Designing a minibinder against a LysM domain-containing protein

The target was a LysM domain-containing protein from Gammaproteobacteria. Its binding site centered on a pair of short helices and their neighboring loops, where an exposed tryptophan lay among charged and polar side chains.

Target sequence: MQNSNTSQQKISHIVKSGDTLWDIARKYKISTKQLAKWNGMAPGDMLHPGKTLVVWQESGVTSGVTKKLTYTVRNGDSLSLIASKFNVKVSDIGKWNSLNTKRYLQPGQKLKLYVDVTRLNASS

The starting binder, 65 residues long: SLSPLARILIEEMGDPNAEKAYRRARRLMREEGMSEKYVADIMIAEYDLEDDEVELMIAVIKAEQ

All structures and binding effects described here came from computational prediction, and none from a laboratory experiment.

At the outset, binder Ala40, Ile44, Val54 and Glu55 surrounded target Trp22. Binder Lys37 formed a salt bridge with target Asp23, and the binder's acidic stretch from Asp48 to Asp51 engaged target Arg26 and Lys33. Each variant was made from the running best and compared with it.

The first variant combined Pro4Ile, Arg7Lys and Ile44Thr, and predicted binding was reduced. Binder Pro4 and Arg7 had made no stable target contact, whereas Ile44, in the third helix, had packed against target Trp22, Thr32, Lys33 and Pro43. No reliable complex emerged. A smaller, polar threonine might have filled that spot poorly, though the three replacements were not separated.

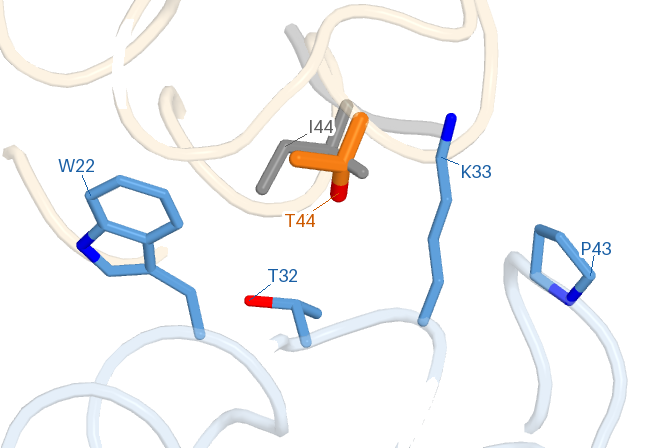
Ile44Thr beside target Trp22, Thr32, Lys33 and Pro43, with the old side chain gray, the new one orange and target residues blue. Throughout, dashed lines are the polar contacts of just the one model drawn; only those that persist from model to model count as bonds in the text.

Glu55Leu, in the fourth helix, was expected to enhance affinity. The glutamate had rested on target Trp22 and formed a salt bridge with Arg26. Leucine gave up the bridge, kept Trp22 and reached target Thr118 as the binder shifted. A nonpolar neighbor probably suited the tryptophan ring better. This variant became the running best.

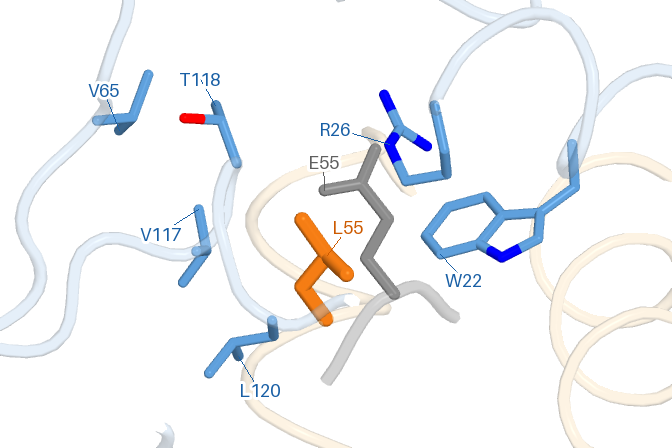
Glu55Leu with target Trp22, Arg26, Val117 and Thr118.

One residue earlier, Val54Tyr was predicted to be harmful. Valine had nestled against target Trp22, but with tyrosine the binder found no dependable placement, suggesting too little room for a large ring.

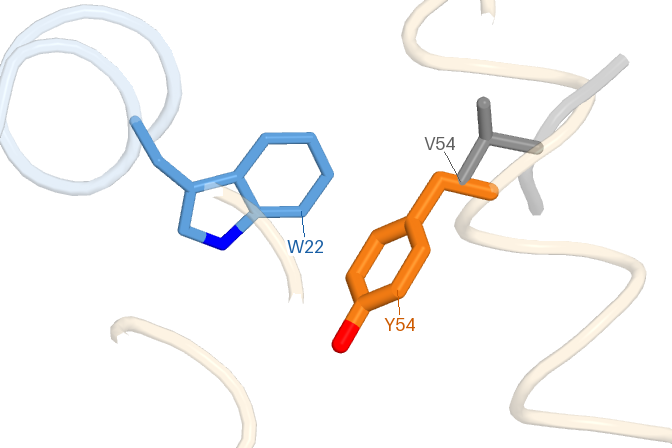
Val54Tyr beside target Trp22.

Ala63Glu left predicted binding essentially unchanged. The alanine, near the binder's C-terminus, had no regular partner, and glutamate only grazed target Asn121. The binder moved, bringing its Leu5 onto target Phe86 and its Leu56 onto target Val117, but without net benefit, so the replacement was not kept.

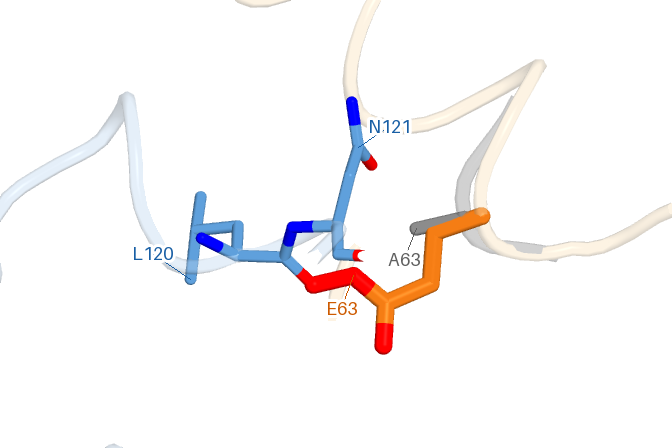
Ala63Glu near target Leu120 and Asn121, with the old binder superimposed on the new pose.

Glu50Tyr, Leu55Thr and Leu56Phe together were far inferior by the score. Binder Glu50, in a loop, had paired with target Lys33, Leu55 had covered target Trp22 and Thr118, and Leu56 had brushed target Leu120. The variant's position was uncertain. Losing both a charge pair and nonpolar surface could have contributed.

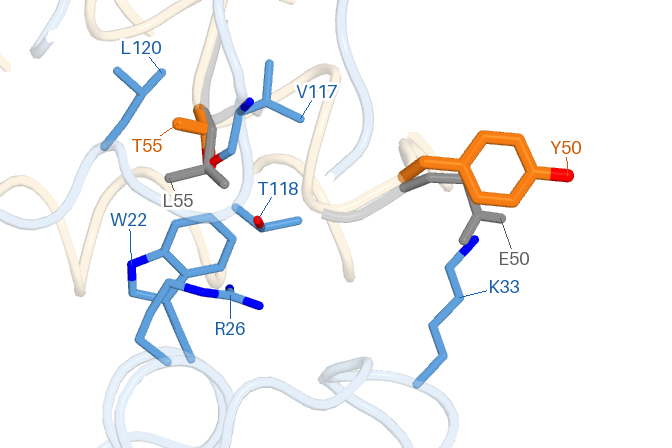
Glu50Tyr and Leu55Thr, superimposed on the earlier pose, with target Trp22, Lys33 and Thr118.

Ala45Asp was expected to reduce affinity. This third-helix alanine had sat against target Pro43, and the aspartate version did not dock convincingly. A proline ring offers a carboxylate no hydrogen-bond donor, so the charge was probably poorly accommodated.

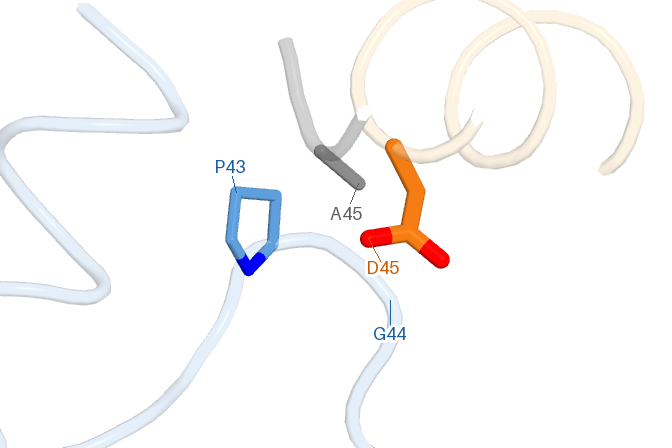
Ala45Asp beside target Pro43 and Gly44.

With Tyr38Gln, Leu56Ile and Ala59Trp, predicted binding was reduced. Binder Tyr38 had leaned on target Thr20, while Leu56 and Ala59 had only skimmed target Leu120. No clear binding mode remained, leaving it open whether the lost tyrosine ring, the branched isoleucine or the bulky tryptophan mattered most.

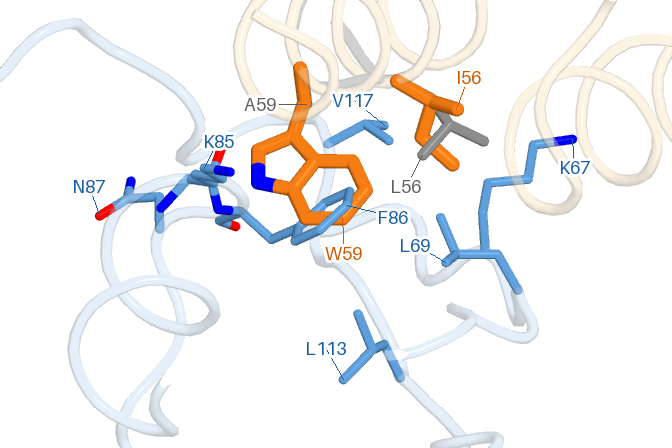
Ala59Trp and Leu56Ile, superimposed on the earlier pose, with target Lys67, Leu69, Phe86 and Val117.

Asp51Glu was predicted to be very harmful. At the start of the fourth helix, the aspartate had touched target Trp22 and Ser31, formed a salt bridge with Arg26, and hydrogen-bonded to both the side chain and backbone of Thr32. Glutamate kept the charge, yet yielded no trustworthy complex. One extra methylene likely carried the carboxylate out of register with those partners.

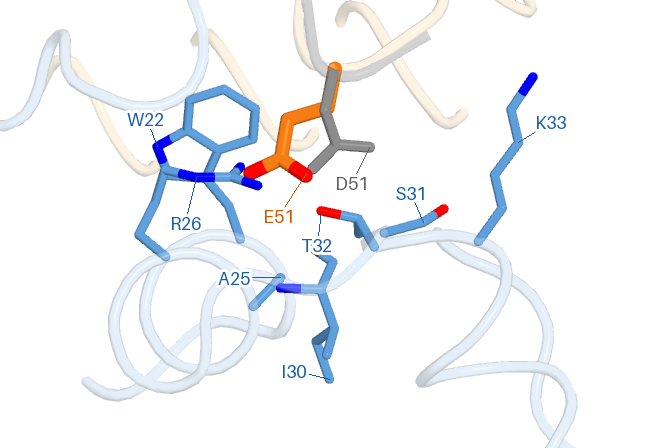
Asp51Glu, superimposed on the earlier pose, among target Trp22, Arg26, Ser31 and Thr32.

With Ile8Asn, in the first helix, predicted binding was greatly improved. Isoleucine had made no lasting contact, but asparagine lay against target Thr70 and hydrogen-bonded to its backbone. Binder Pro4, Leu5 and Asp52 also gained contacts with target Thr72, Leu69 and Lys67, respectively. An amide can satisfy exposed backbone groups on a strand, as isoleucine cannot, and this apparently secured a second patch of interface. The variant became the running best, now carrying Asn8 and Leu55.

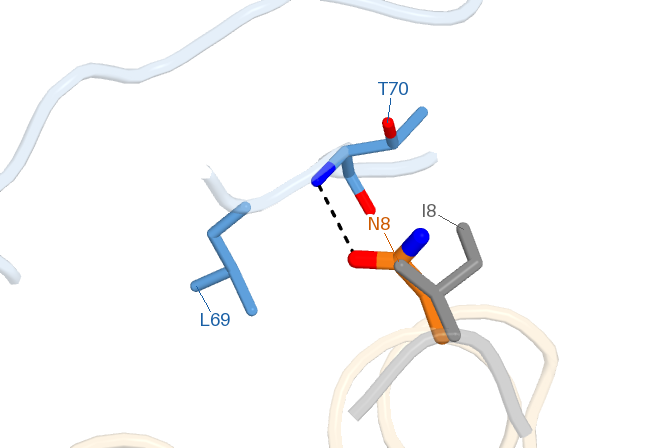
Ile8Asn beside target Leu69 and Thr70.

Leu5Ala, Leu9Tyr and Ala45Glu were jointly expected to reduce affinity sharply. Binder Leu5 had packed on target Leu69 and Tyr71, Leu9 had lightly touched Leu69, and Ala45 had met target Pro43. The model could not place this variant reliably. Thinner packing on the strand and another acid beside the proline were both plausible causes.

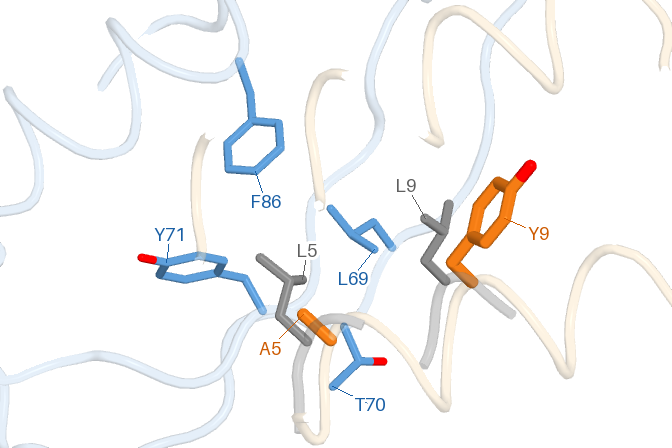
Leu5Ala and Leu9Tyr with target Leu69, Thr70, Tyr71 and Phe86.

Ala40Ile, in the third helix, was much inferior by the score. Like alanine, isoleucine contacted target Trp22, but binder Lys37 lost its hydrogen bond to the target Gly18 backbone and its packing on Thr20 and Asp23. A new backbone hydrogen bond from binder Glu64 to target Arg74 did not compensate. The added bulk may have levered the helix away.

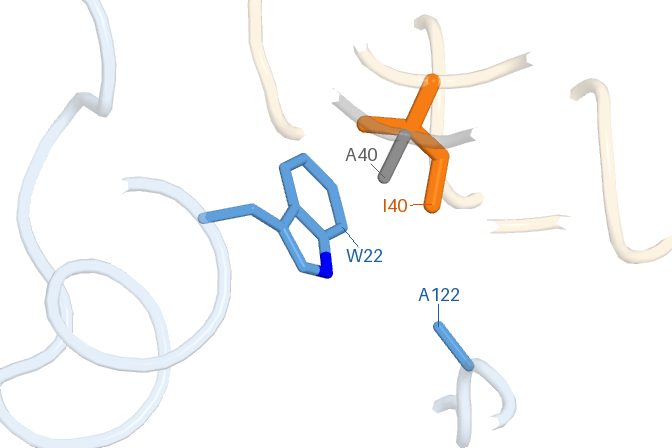
Ala40Ile with target Trp22 and Ala122.

For Glu36Trp, Asp41Asn and Glu50Asp, predicted binding was strongly reduced. Binder Glu36 had grazed the target's tail at Asn121 to Ser123, Asp41 had loosely bordered target Trp22 and its neighbors, and Glu50 had paired with target Lys33. No credible arrangement was found. The shorter acid might have reached the lysine less well, but no single replacement could be blamed.

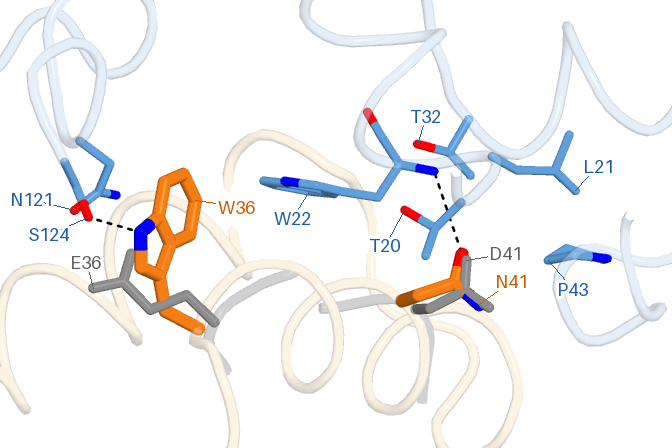
Asp41Asn and Glu36Trp with target Thr20, Trp22, Pro43 and Asn121.

The combination of Ala40Gly, Leu49Phe and Leu56Val was predicted to be harmful. Glycine retained little of alanine's contact with target Trp22, while phenylalanine preserved the loop's backbone hydrogen bond to target Lys33. Binder Leu56 had by now settled among target Lys67, Leu69, Val115 and Val117, and valine lost all of these. The binder shifted, its Asp41 and Leu55 gaining contact with target Trp22 and Arg26, while its Pro4, Leu5 and Asn8 lost contacts with the strand. Smaller side chains may have loosened both patches.

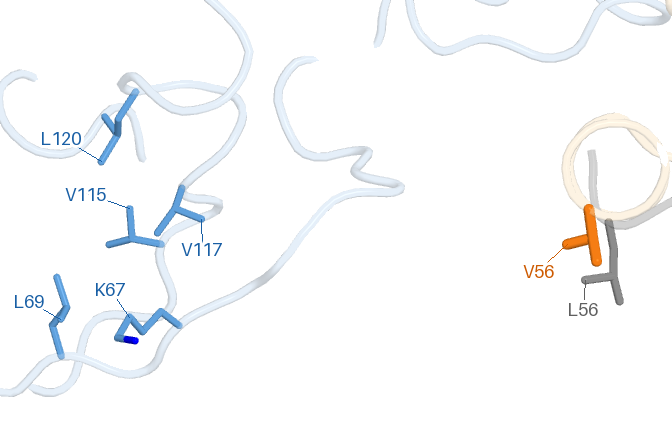
Leu56Val with target Lys67, Leu69, Val115 and Val117.

Leu49Ile was predicted to be harmless, with no real gain, and was not adopted. The loop's backbone hydrogen bond to target Lys33 faded to a light touch, and binder Asp52 left target Lys67. Neither contact seemed essential.

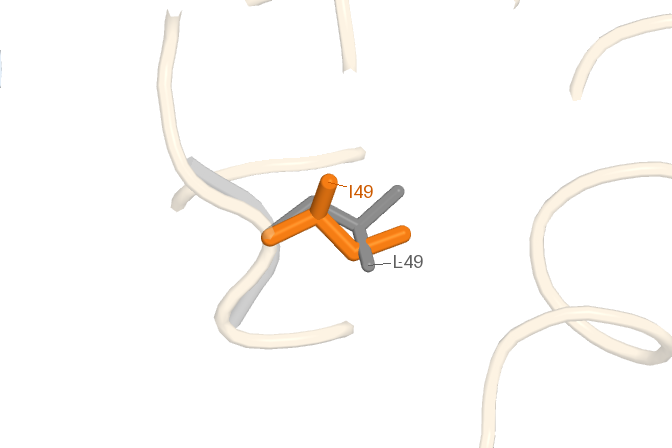
Leu49Ile, with no target residue near enough to be drawn.

Asp41Asn, Asp51Pro and Glu64Val made a variant far inferior by the score. Binder Asp41 had been only loosely engaged and Glu64 had rested on target Arg74, but Asp51 had held the polar network around target Arg26 and Thr32. The docking was unresolved. Proline could not reproduce those side-chain bonds, making it the likeliest cause, though it was not tested alone.

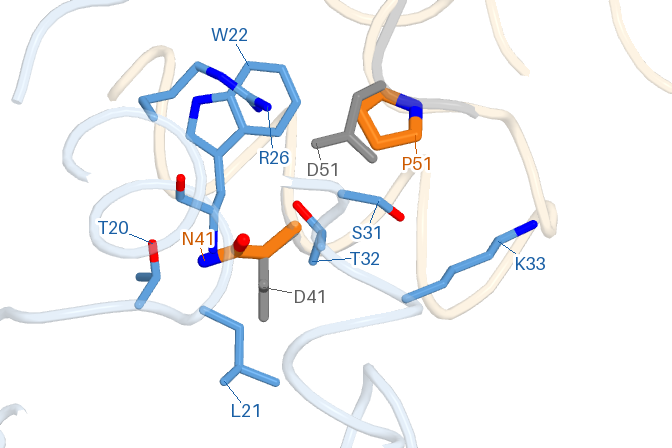
Asp51Pro and Asp41Asn, superimposed on the earlier pose, with target Trp22, Arg26, Ser31 and Thr32.

Asp15Arg, Asp41Met and Glu46Asn together were expected to enhance affinity. In the third helix, methionine packed on target Thr20, Leu21 and Trp22, which aspartate had only brushed. Binder position 46 stayed clear of the target, and the previously unengaged loop position 15 now put a positive charge near target Lys33, ordinarily a liability. Methionine's flexible, nonpolar chain offered the simplest explanation, although its effect was not isolated. All three replacements entered the running best.

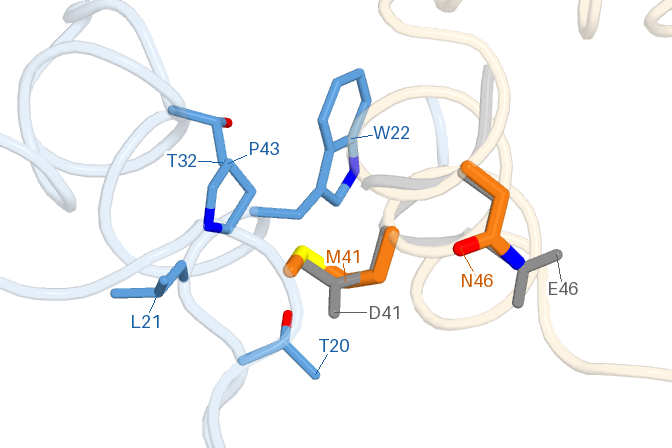
Asp41Met and Glu46Asn with target Thr20, Leu21, Trp22 and Pro43.

That design was the best overall, carrying Ile8Asn, Asp15Arg, Asp41Met, Glu46Asn and Glu55Leu. Its interface was modeled with confidence, and its predicted binding was greatly improved over the start.

Final sequence: SLSPLARNLIEEMGRPNAEKAYRRARRLMREEGMSEKYVAMIMIANYDLEDDEVLLMIAVIKAEQ

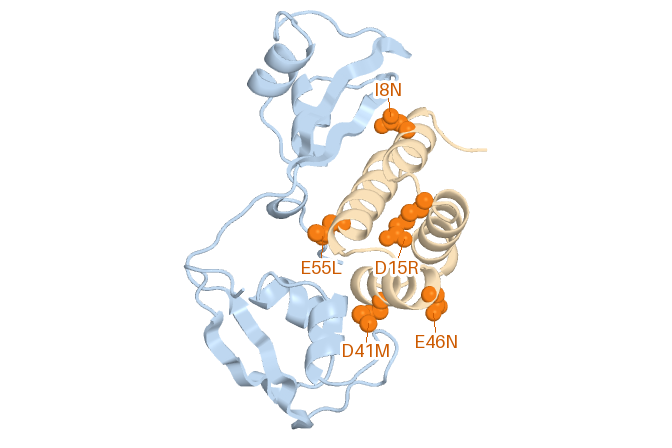
The final complex, with the target pale blue, the binder pale orange and side chains that differed from the start shown as orange spheres.

The predictions favored a close-fitting, nonpolar rim around target Trp22, built from binder Ala40, Ile44, Val54, Leu55 and probably Met41, with Ala45 against target Pro43. Around that rim they favored aspartate specifically at binder position 51, facing target Arg26 and Thr32, and the best design retained Lys37 opposite target Asp23 and acids at 48 and 50 opposite target Lys33. At the second patch, they favored Asn8 bonding to the target Thr70 backbone, apparently supported by binder Leu5 and Leu56 against target Leu69. They argued against extra bulk at binder positions 40 and 54, an acid at 45 and a longer acid at 51, and, less certainly, against trimming the side chains at 5, 44 and 56.